User: The target is a nuclear transport factor 2 family protein from Nocardia, possibly a single domain of it.

Target sequence: MLAPDDHLAIHRLVALYGHVIDERQFSRVGEIFTADAEYDVRNRGAGYHRGIAAIRELWTATGNRHPLAHHGTNVLIEERSDGGVDVLSKGVCVHPDGTVHSTTYRQVAVRTADGWRLSSLVAELRTTSGIPAVS

Starting minibinder: GLDEDDLKIYKELVKALRDQGYSPKEADKIAKKLVKIIKKFGFDYKRFAKALKKIPKNLTEEEVWDALYRFMSF

This is the structural model for those sequences.
Amino acid sequence: MLAPDDHLAIHRLVALYGHVIDERQFSRVGEIFTADAEYDVRNRGAGYHRGIAAIRELWTATGNRHPLAHHGTNVLIEERSDGGVDVLSKGVCVHPDGTVHSTTYRQVAVRTADGWRLSSLVAELRTTSGIPAVS
Amino acid sequence: GLDEDDLKIYKELVKALRDQGYSPKEADKIAKKLVKIIKKFGFDYKRFAKALKKIPKNLTEEEVWDALYRFMSF
């Protein structure tokens, strides 16, 4: 069972993701992700990456072309039977020209010796074609 | 050197840039850079080619990069 402090720590990871990217603090990728984390941005056309070094290299290469701001929202945290934690969130991504995009983040969080980290993040663009019909 | 897959990517990107009004020299320069980055990070080259067809003509190289990455928020 997750304690309240575990929930707070996991919420912090969601917030930190946006802050690290938006502030170009790419040396801090290891504060968010495990050393061997999966980072799947193929839905965004940006490939599949494994590990902190690969994620940092990707974020550095696309640095000035990220959105102006990533706002993590709608955080839902559910325990897995294997001791990991599923984290579902949305991103509201603001661009310099004032346009916005909505992203779904499907994440897995794990407890490490240094605290909570994401072991997996899958990013998917939200579009009207992916919205279920009214039931 | 370019292998068969890299050459396929290169040719599609050159065609997209040429269709947008870039000179052969400019298209070659930009496409070669795009192939390297696409291969390095596993980017979807078909999205890049499609995006090139939608952007304004006669952009500078830097403006092409800005327009292409505009569609790749994560």
């Amino acid at each position: 069972m997750l304690a309240p402090d575990d929930h707070l720590a996991i919420h912090r990871l969601v917030a930190l993701y946006g802050h690290v990217i938006d502030e170009r603090q790419f040396s801090r990728v290891g504060e968010i992700f495990t050393a061997d984390a999966e980072y799947d941005v193929r839905n965004r056309g940006a490939g599949y990456h494994r590990g902190i070094a690969a994620i940092r290299e990707l974020w550095t290469a696309t640095g000035n072309r990220h959105p102006l701001a990533h706002h993590g929202t709608n955080v839902l945290i559910e325990e897995r039977s294997d001791g990991g934690v599923d984290v579902l969130s949305k991103g509201v991504c603001v661009h310099p020209d004032g346009t916005v995009h909505s992203t779904t983040y499907r994440q897995v969080a794990v407890r490490t010796a240094d605290g909570w980290r994401l072991s997996s993040l899958v990013a998917e663009l939200r579009t009207t074609s992916g919205i279920p019909a009214v039931s | 050197g370019l292998d068969e897959d890299d050459l396929k990517i290169y040719k599609e990107l050159v065609k997209a840039l040429r269709d947008q009004g870039y000179s052969p020299k400019e298209a070659d320069k930009i496409a070669k850079k795009l192939v390297k980055i696409i291969k390095k990070f596993g980017f979807d080259y078909k999205r890049f080619a499609k995006a090139l067809k939608k952007i304004p003509k006669n952009l500078t190289e830097e403006e092409v990069w800005d327009a292409l990455y505009r569609f790749m928020s994560f």

Structures and outcomes here are computed, with each effect judged by a prediction model's interface score and nothing measured in a lab.

What does R70W+M72I do in the binder's fourth helix?

Reply: R70 starts out packed on target H95, salt-bridged to D97 and hydrogen-bonded to T99, while M72 rests on target A46. The pair ranks about the same, so the starting sequence remains the working design. W70 keeps the H95 and T99 contacts, and I72 shifts to target G45. The lost salt bridge may be dispensable, or its loss may be offset.

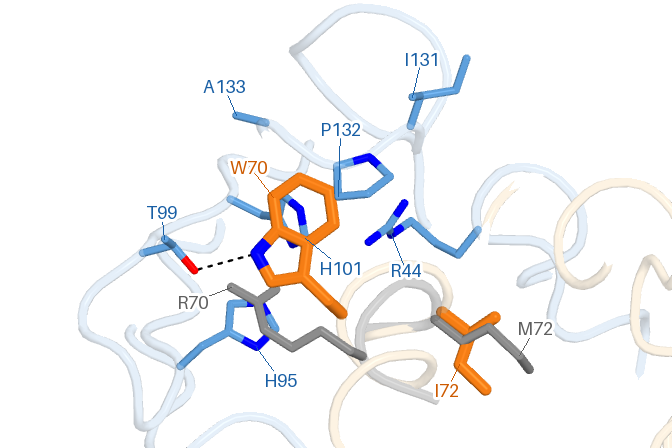
R70W+M72I near target R44, H95, T99 and H101, with old side chains gray, new ones orange and target residues blue. Each close-up shows one of several predicted models, with close polar atoms joined by dashes; the text counts only contacts that most of the models share.

User: What about K40S+E62S?

Reply: Both residues form salt bridges, K40 from the second helix to target E57 and E62 from the fourth to target R65. The substitutions are predicted to weaken binding and are dropped. S40 has no steady contact and S62 only grazes R65. Serine is short and uncharged, so losing one or both charge pairs is the likely cost.

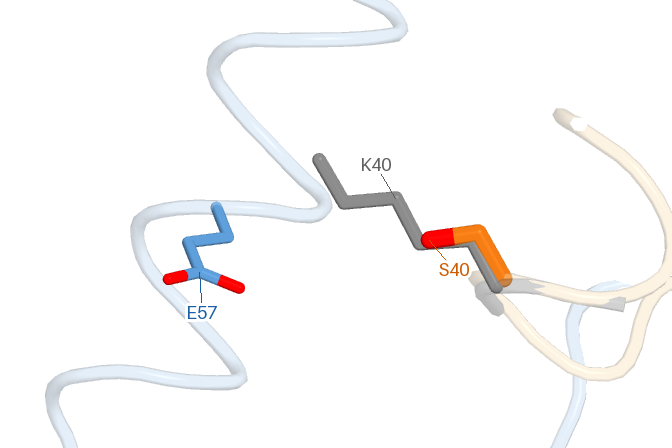
K40S beside target E57.

User: How does F41W+F43R fare?

Reply: F41, in the second helix, lies against target H49, E57, L58 and A61, and F43, in the following loop, against A46 and L58. This variant ranks far worse and is discarded. The model cannot place it reliably, so there are no new contacts to read. Extra bulk at 41 or a charge at 43 could each disrupt the greasy patch around L58.

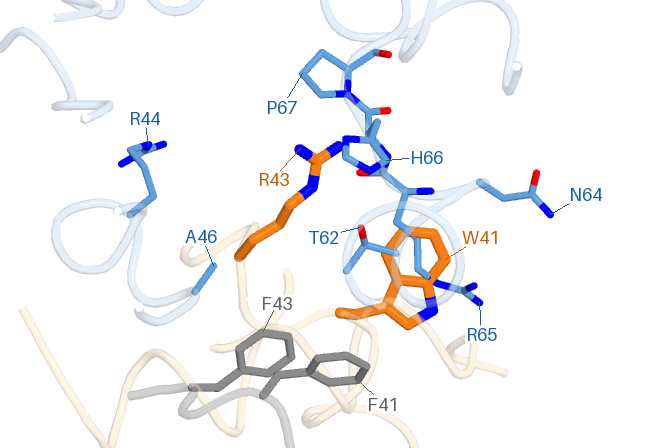
F41W+F43R laid onto the earlier design's pose, near target R44, A46, T62 and R65.

User: And I55M+M72I?

Reply: I55 is a loop residue with no steady target contact, and M72 sits on target A46. The result is superior by the score and becomes the working design. M55 reaches target I131, while I72 stays on A46. Elsewhere, binder Y69 gains target A61, though binder R47 and F74 each lose some packing. Methionine's longer reach may help, but neither substitution is tested alone.

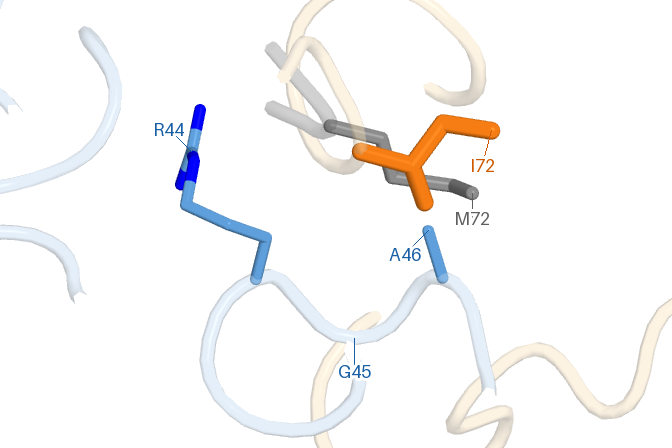
M72I beside target R44, G45 and A46.

User: What happens with I37F+S73W?

Reply: I37, in the second helix, makes no lasting target contact. S73, in the tail, touches target P67 and hydrogen-bonds to R44 through its backbone. The pair is predicted to diminish binding, so it is left behind. F37 reaches target A61, and W73 spreads onto H95, H101 and L125. However, binder Y69 loses A61, R70 loses its packing on H95, and E62 loses its salt bridge. The large rings may be displacing useful neighbors.

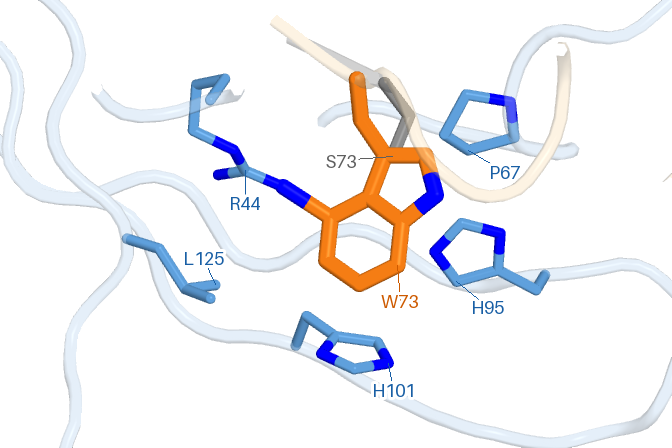
S73W among target R44, P67, H95, H101 and L125.

User: What comes of D66A+I72W?

Reply: In the fourth helix, D66 forms a salt bridge with target R65 and I72 packs on target A46. The variant is far inferior by the score and is not kept. A66 hardly reaches R65, and W72 lies on target G45 instead. Binder E62 also loses its bridge to R65, and F74 loses target T62. Both the missing charge and the added bulk could be unseating this end of the binder.

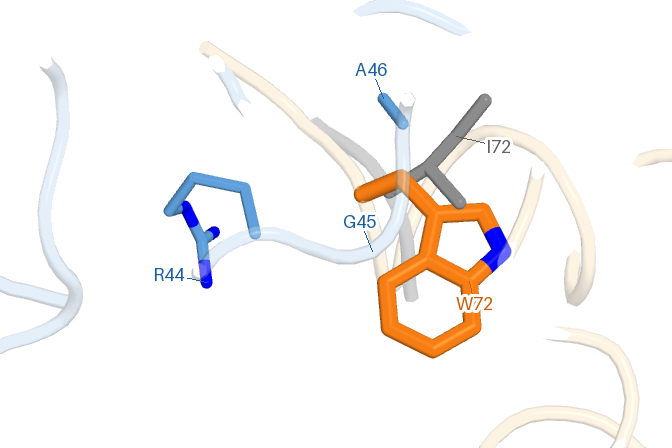
I72W next to target R44, G45 and A46.

User: How about D6E+Y69F?

Reply: D6, in the first helix, has no steady target contact. Y69, in the fourth, packs on target A61, T62 and R65 and hydrogen-bonds to the A61 backbone. This round ranks better, and both substitutions enter the working design. F69 keeps that packing without the hydrogen bond, and E6 still makes no steady contact. The ring seems to matter more than the hydroxyl, though D6E could contribute indirectly.

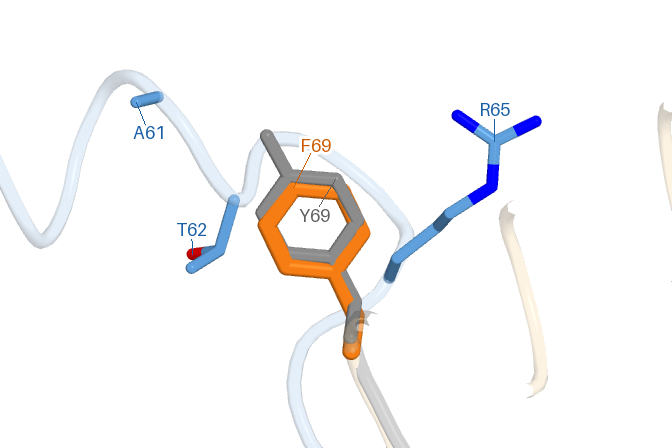
Y69F against target A61, T62 and R65.

User: What does W65E+R70Y do?

Reply: Binder W65, in the fourth helix, packs on target R65, and R70 on target H95. Predicted binding weakens, and the working design stays as it is. E65 adds a salt bridge to R65, while Y70 leaves H95 for target R65, H66 and P96. The new charge pair may not make up for losing tryptophan's broad face or the H95 contact.

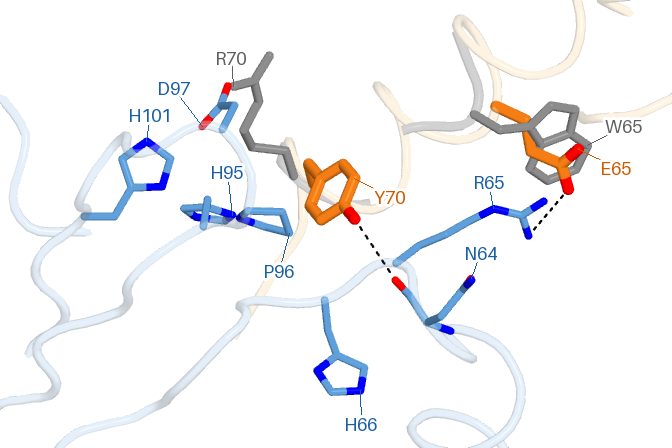
W65E+R70Y near target R65, H66, H95 and P96.

User: And F43I+S73T?

Reply: F43 covers target A46 and L58, while S73 touches target P67 and hydrogen-bonds to R44. Together the substitutions rank worse and are set aside. I43 loses L58 and only brushes target G45 and A46. T73 adds contacts with target C93, H95 and H101 but keeps only the backbone bond to R44. Isoleucine probably lacks the ring's reach, and threonine may fit less well than serine.

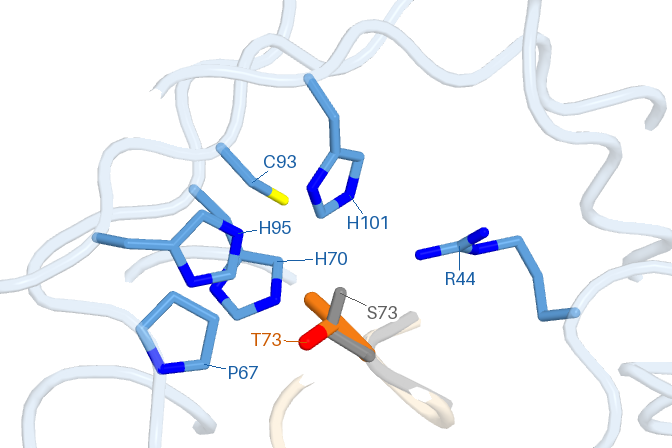
S73T among target R44, P67, C93, H95 and H101.

User: What is the effect of F69L+F74Y?

Reply: F69 lies on target A61, T62 and R65. F74, the binder's last residue, nestles among target Y39, V41, A46, L58, W59, T62 and H66, its backbone hydrogen-bonded to Y17 and Y105. The pair is inferior by the score and is dropped. L69 loses A61. Y74 hydrogen-bonds to T62 and H66 and reaches I21, but gives up Y39 and A46. A hydroxyl may shift the ring unfavorably in this largely hydrophobic pocket, or leucine may cover too little.

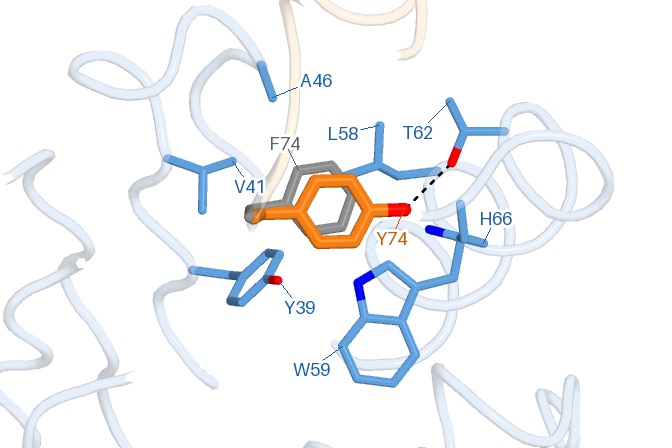
F74Y surrounded by target Y39, V41, A46, L58, W59, T62 and H66.

User: How does R70H+F71Y turn out?

Reply: R70 rests on target H95, and its helix neighbor F71 just skims target R44 and G45. The change is predicted to diminish binding, so neither substitution stays. Binder H70 packs on and hydrogen-bonds to H95, while Y71 still only skims R44. Binder R47 now sits near target R44 and may repel it, but the contacts offer no clear explanation.

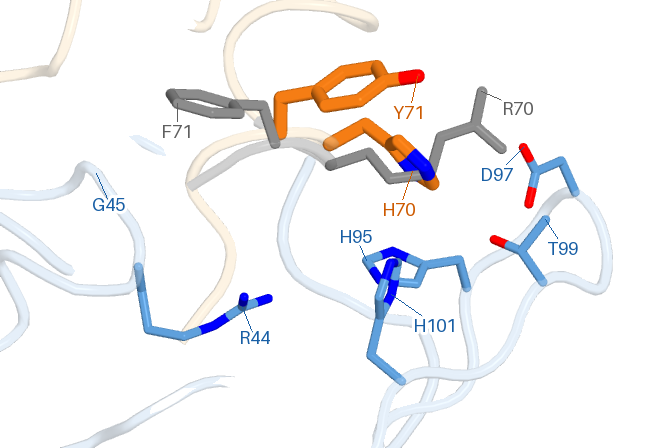
R70H+F71Y near target R44, G45, H95 and T99.

User: What about F41E+I72H?

Reply: F41 packs on target H49, E57, L58 and A61, and I72 on target G45 and A46. The variant ranks far worse and is rejected. No dependable binding geometry emerges. Both substitutions put polar groups where hydrophobic ones pack, and E41 would also bring a negative charge close to E57, which plausibly adds to the cost.

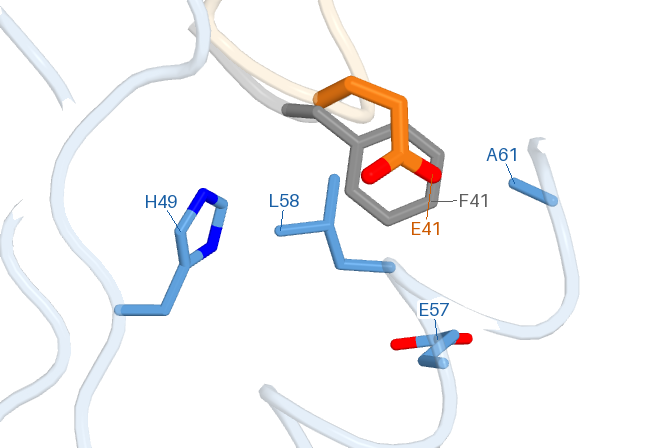
F41E laid onto the earlier design's pose, by target H49, E57, L58 and A61.

User: And F41V+F69W?

Reply: Both rings touch target A61, with F41 also on H49, E57 and L58, and F69 on T62 and R65. Binding is predicted to weaken greatly, leaving the working design unchanged. The model is again unsure where the binder sits. Valine may leave a gap, and tryptophan may crowd the target's helix.

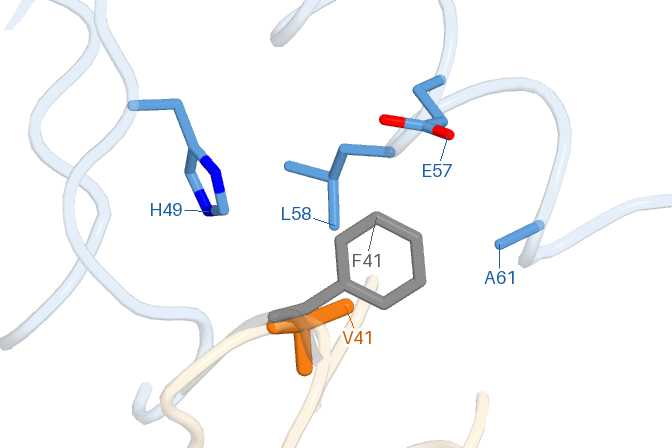
F41V laid onto the earlier design's pose, by target H49, E57, L58 and A61.

User: What does F41I+E62Q give?

Reply: F41 occupies its patch around target L58, and E62 pairs with target R65. By the score this variant is far inferior, and it is not carried forward. Its placement is uncertain too. Glutamine cannot form the salt bridge, but the recurring thread is position 41. Every pair replacing F41 fares far worse, suggesting that the site needs phenylalanine's size and flat shape as well as hydrophobicity.

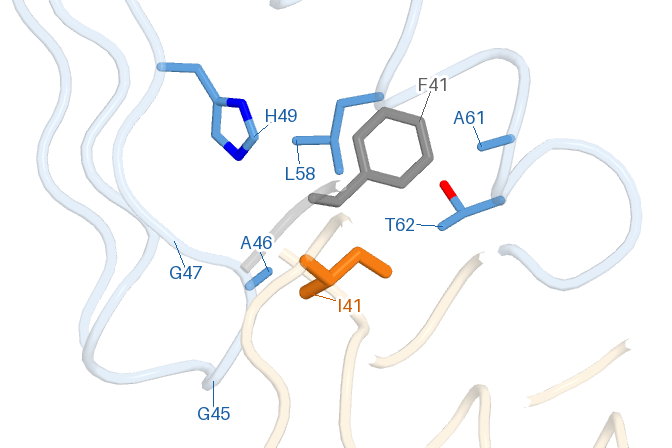
F41I near target A46, H49, L58 and A61.

User: How does F43M+F69M do?

Reply: F43 contacts target A46 and L58, and F69 contacts target A61, T62 and R65. This pair ranks worse and is dropped. M43 loses L58 and M69 loses A61, echoing I43 and L69. Binder S73 also loses a hydrogen bond to target R44, and F74 its packing on T62. Flexible chains probably fill these sites less well than flat rings.

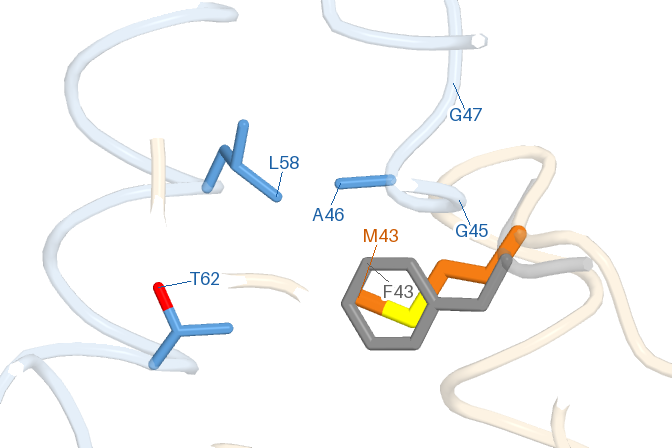
F43M beside target G45, A46 and L58.

User: What happens with A51K+F71M?

Reply: A51, in the third helix, has no steady target contact, and F71, in the fourth, lightly brushes target R44 and G45. The pair is predicted to boost binding and joins the working design. K51 makes no steady contact either, and M71 brushes the same residues, so the contacts do not explain the gain.

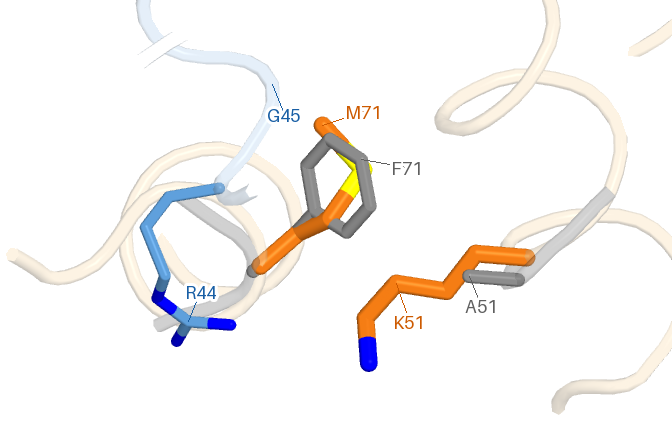
A51K+F71M with target R44 and G45.

User: Which design is best overall?

Reply: That last working design, which carries D6E+A51K+I55M+Y69F+F71M+M72I. It ranks far better than the start, and its predicted interface is confident.

Final sequence: GLDEDELKIYKELVKALRDQGYSPKEADKIAKKLVKIIKKFGFDYKRFAKKLKKMPKNLTEEEVWDALFRMISF

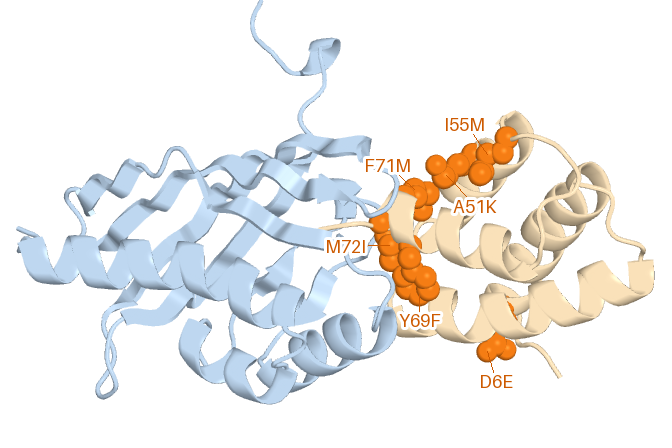
The whole final complex, with the target pale blue, the binder pale orange and side chains that differ from the start as orange spheres.

User: What does this target want from a binder?

Reply: The predictions favor phenylalanine at four binder positions. F74 fills the pocket lined by target Y39, V41, L58 and W59, with its backbone bonded to Y17 and Y105. F41 and F43 cover the patch around target L58, and F69 lies on target T62 and R65.

Around these, they favor a moderate hydrophobic residue such as isoleucine at binder 72, against target G45 and A46, and a small serine at 73. Acidic residues at 62 and 66 suit target R65, though only D66 keeps its bridge in the final model. Arginine at 70 contacts target H95 and T99, and tryptophan appears tolerable there. Binder D44 and R47 add hydrogen bonds to the target's backbone at G45 and N43.

The predictions argue against replacing F41 above all, and also against aliphatic residues at 43 or 69, tyrosine at 74, tryptophan at 72 or 73, and removing the acids facing R65. Because substitutions come in pairs, each of these preferences is an inference. Extra contacts alone do not ensure a better ranking, especially when established packing is lost.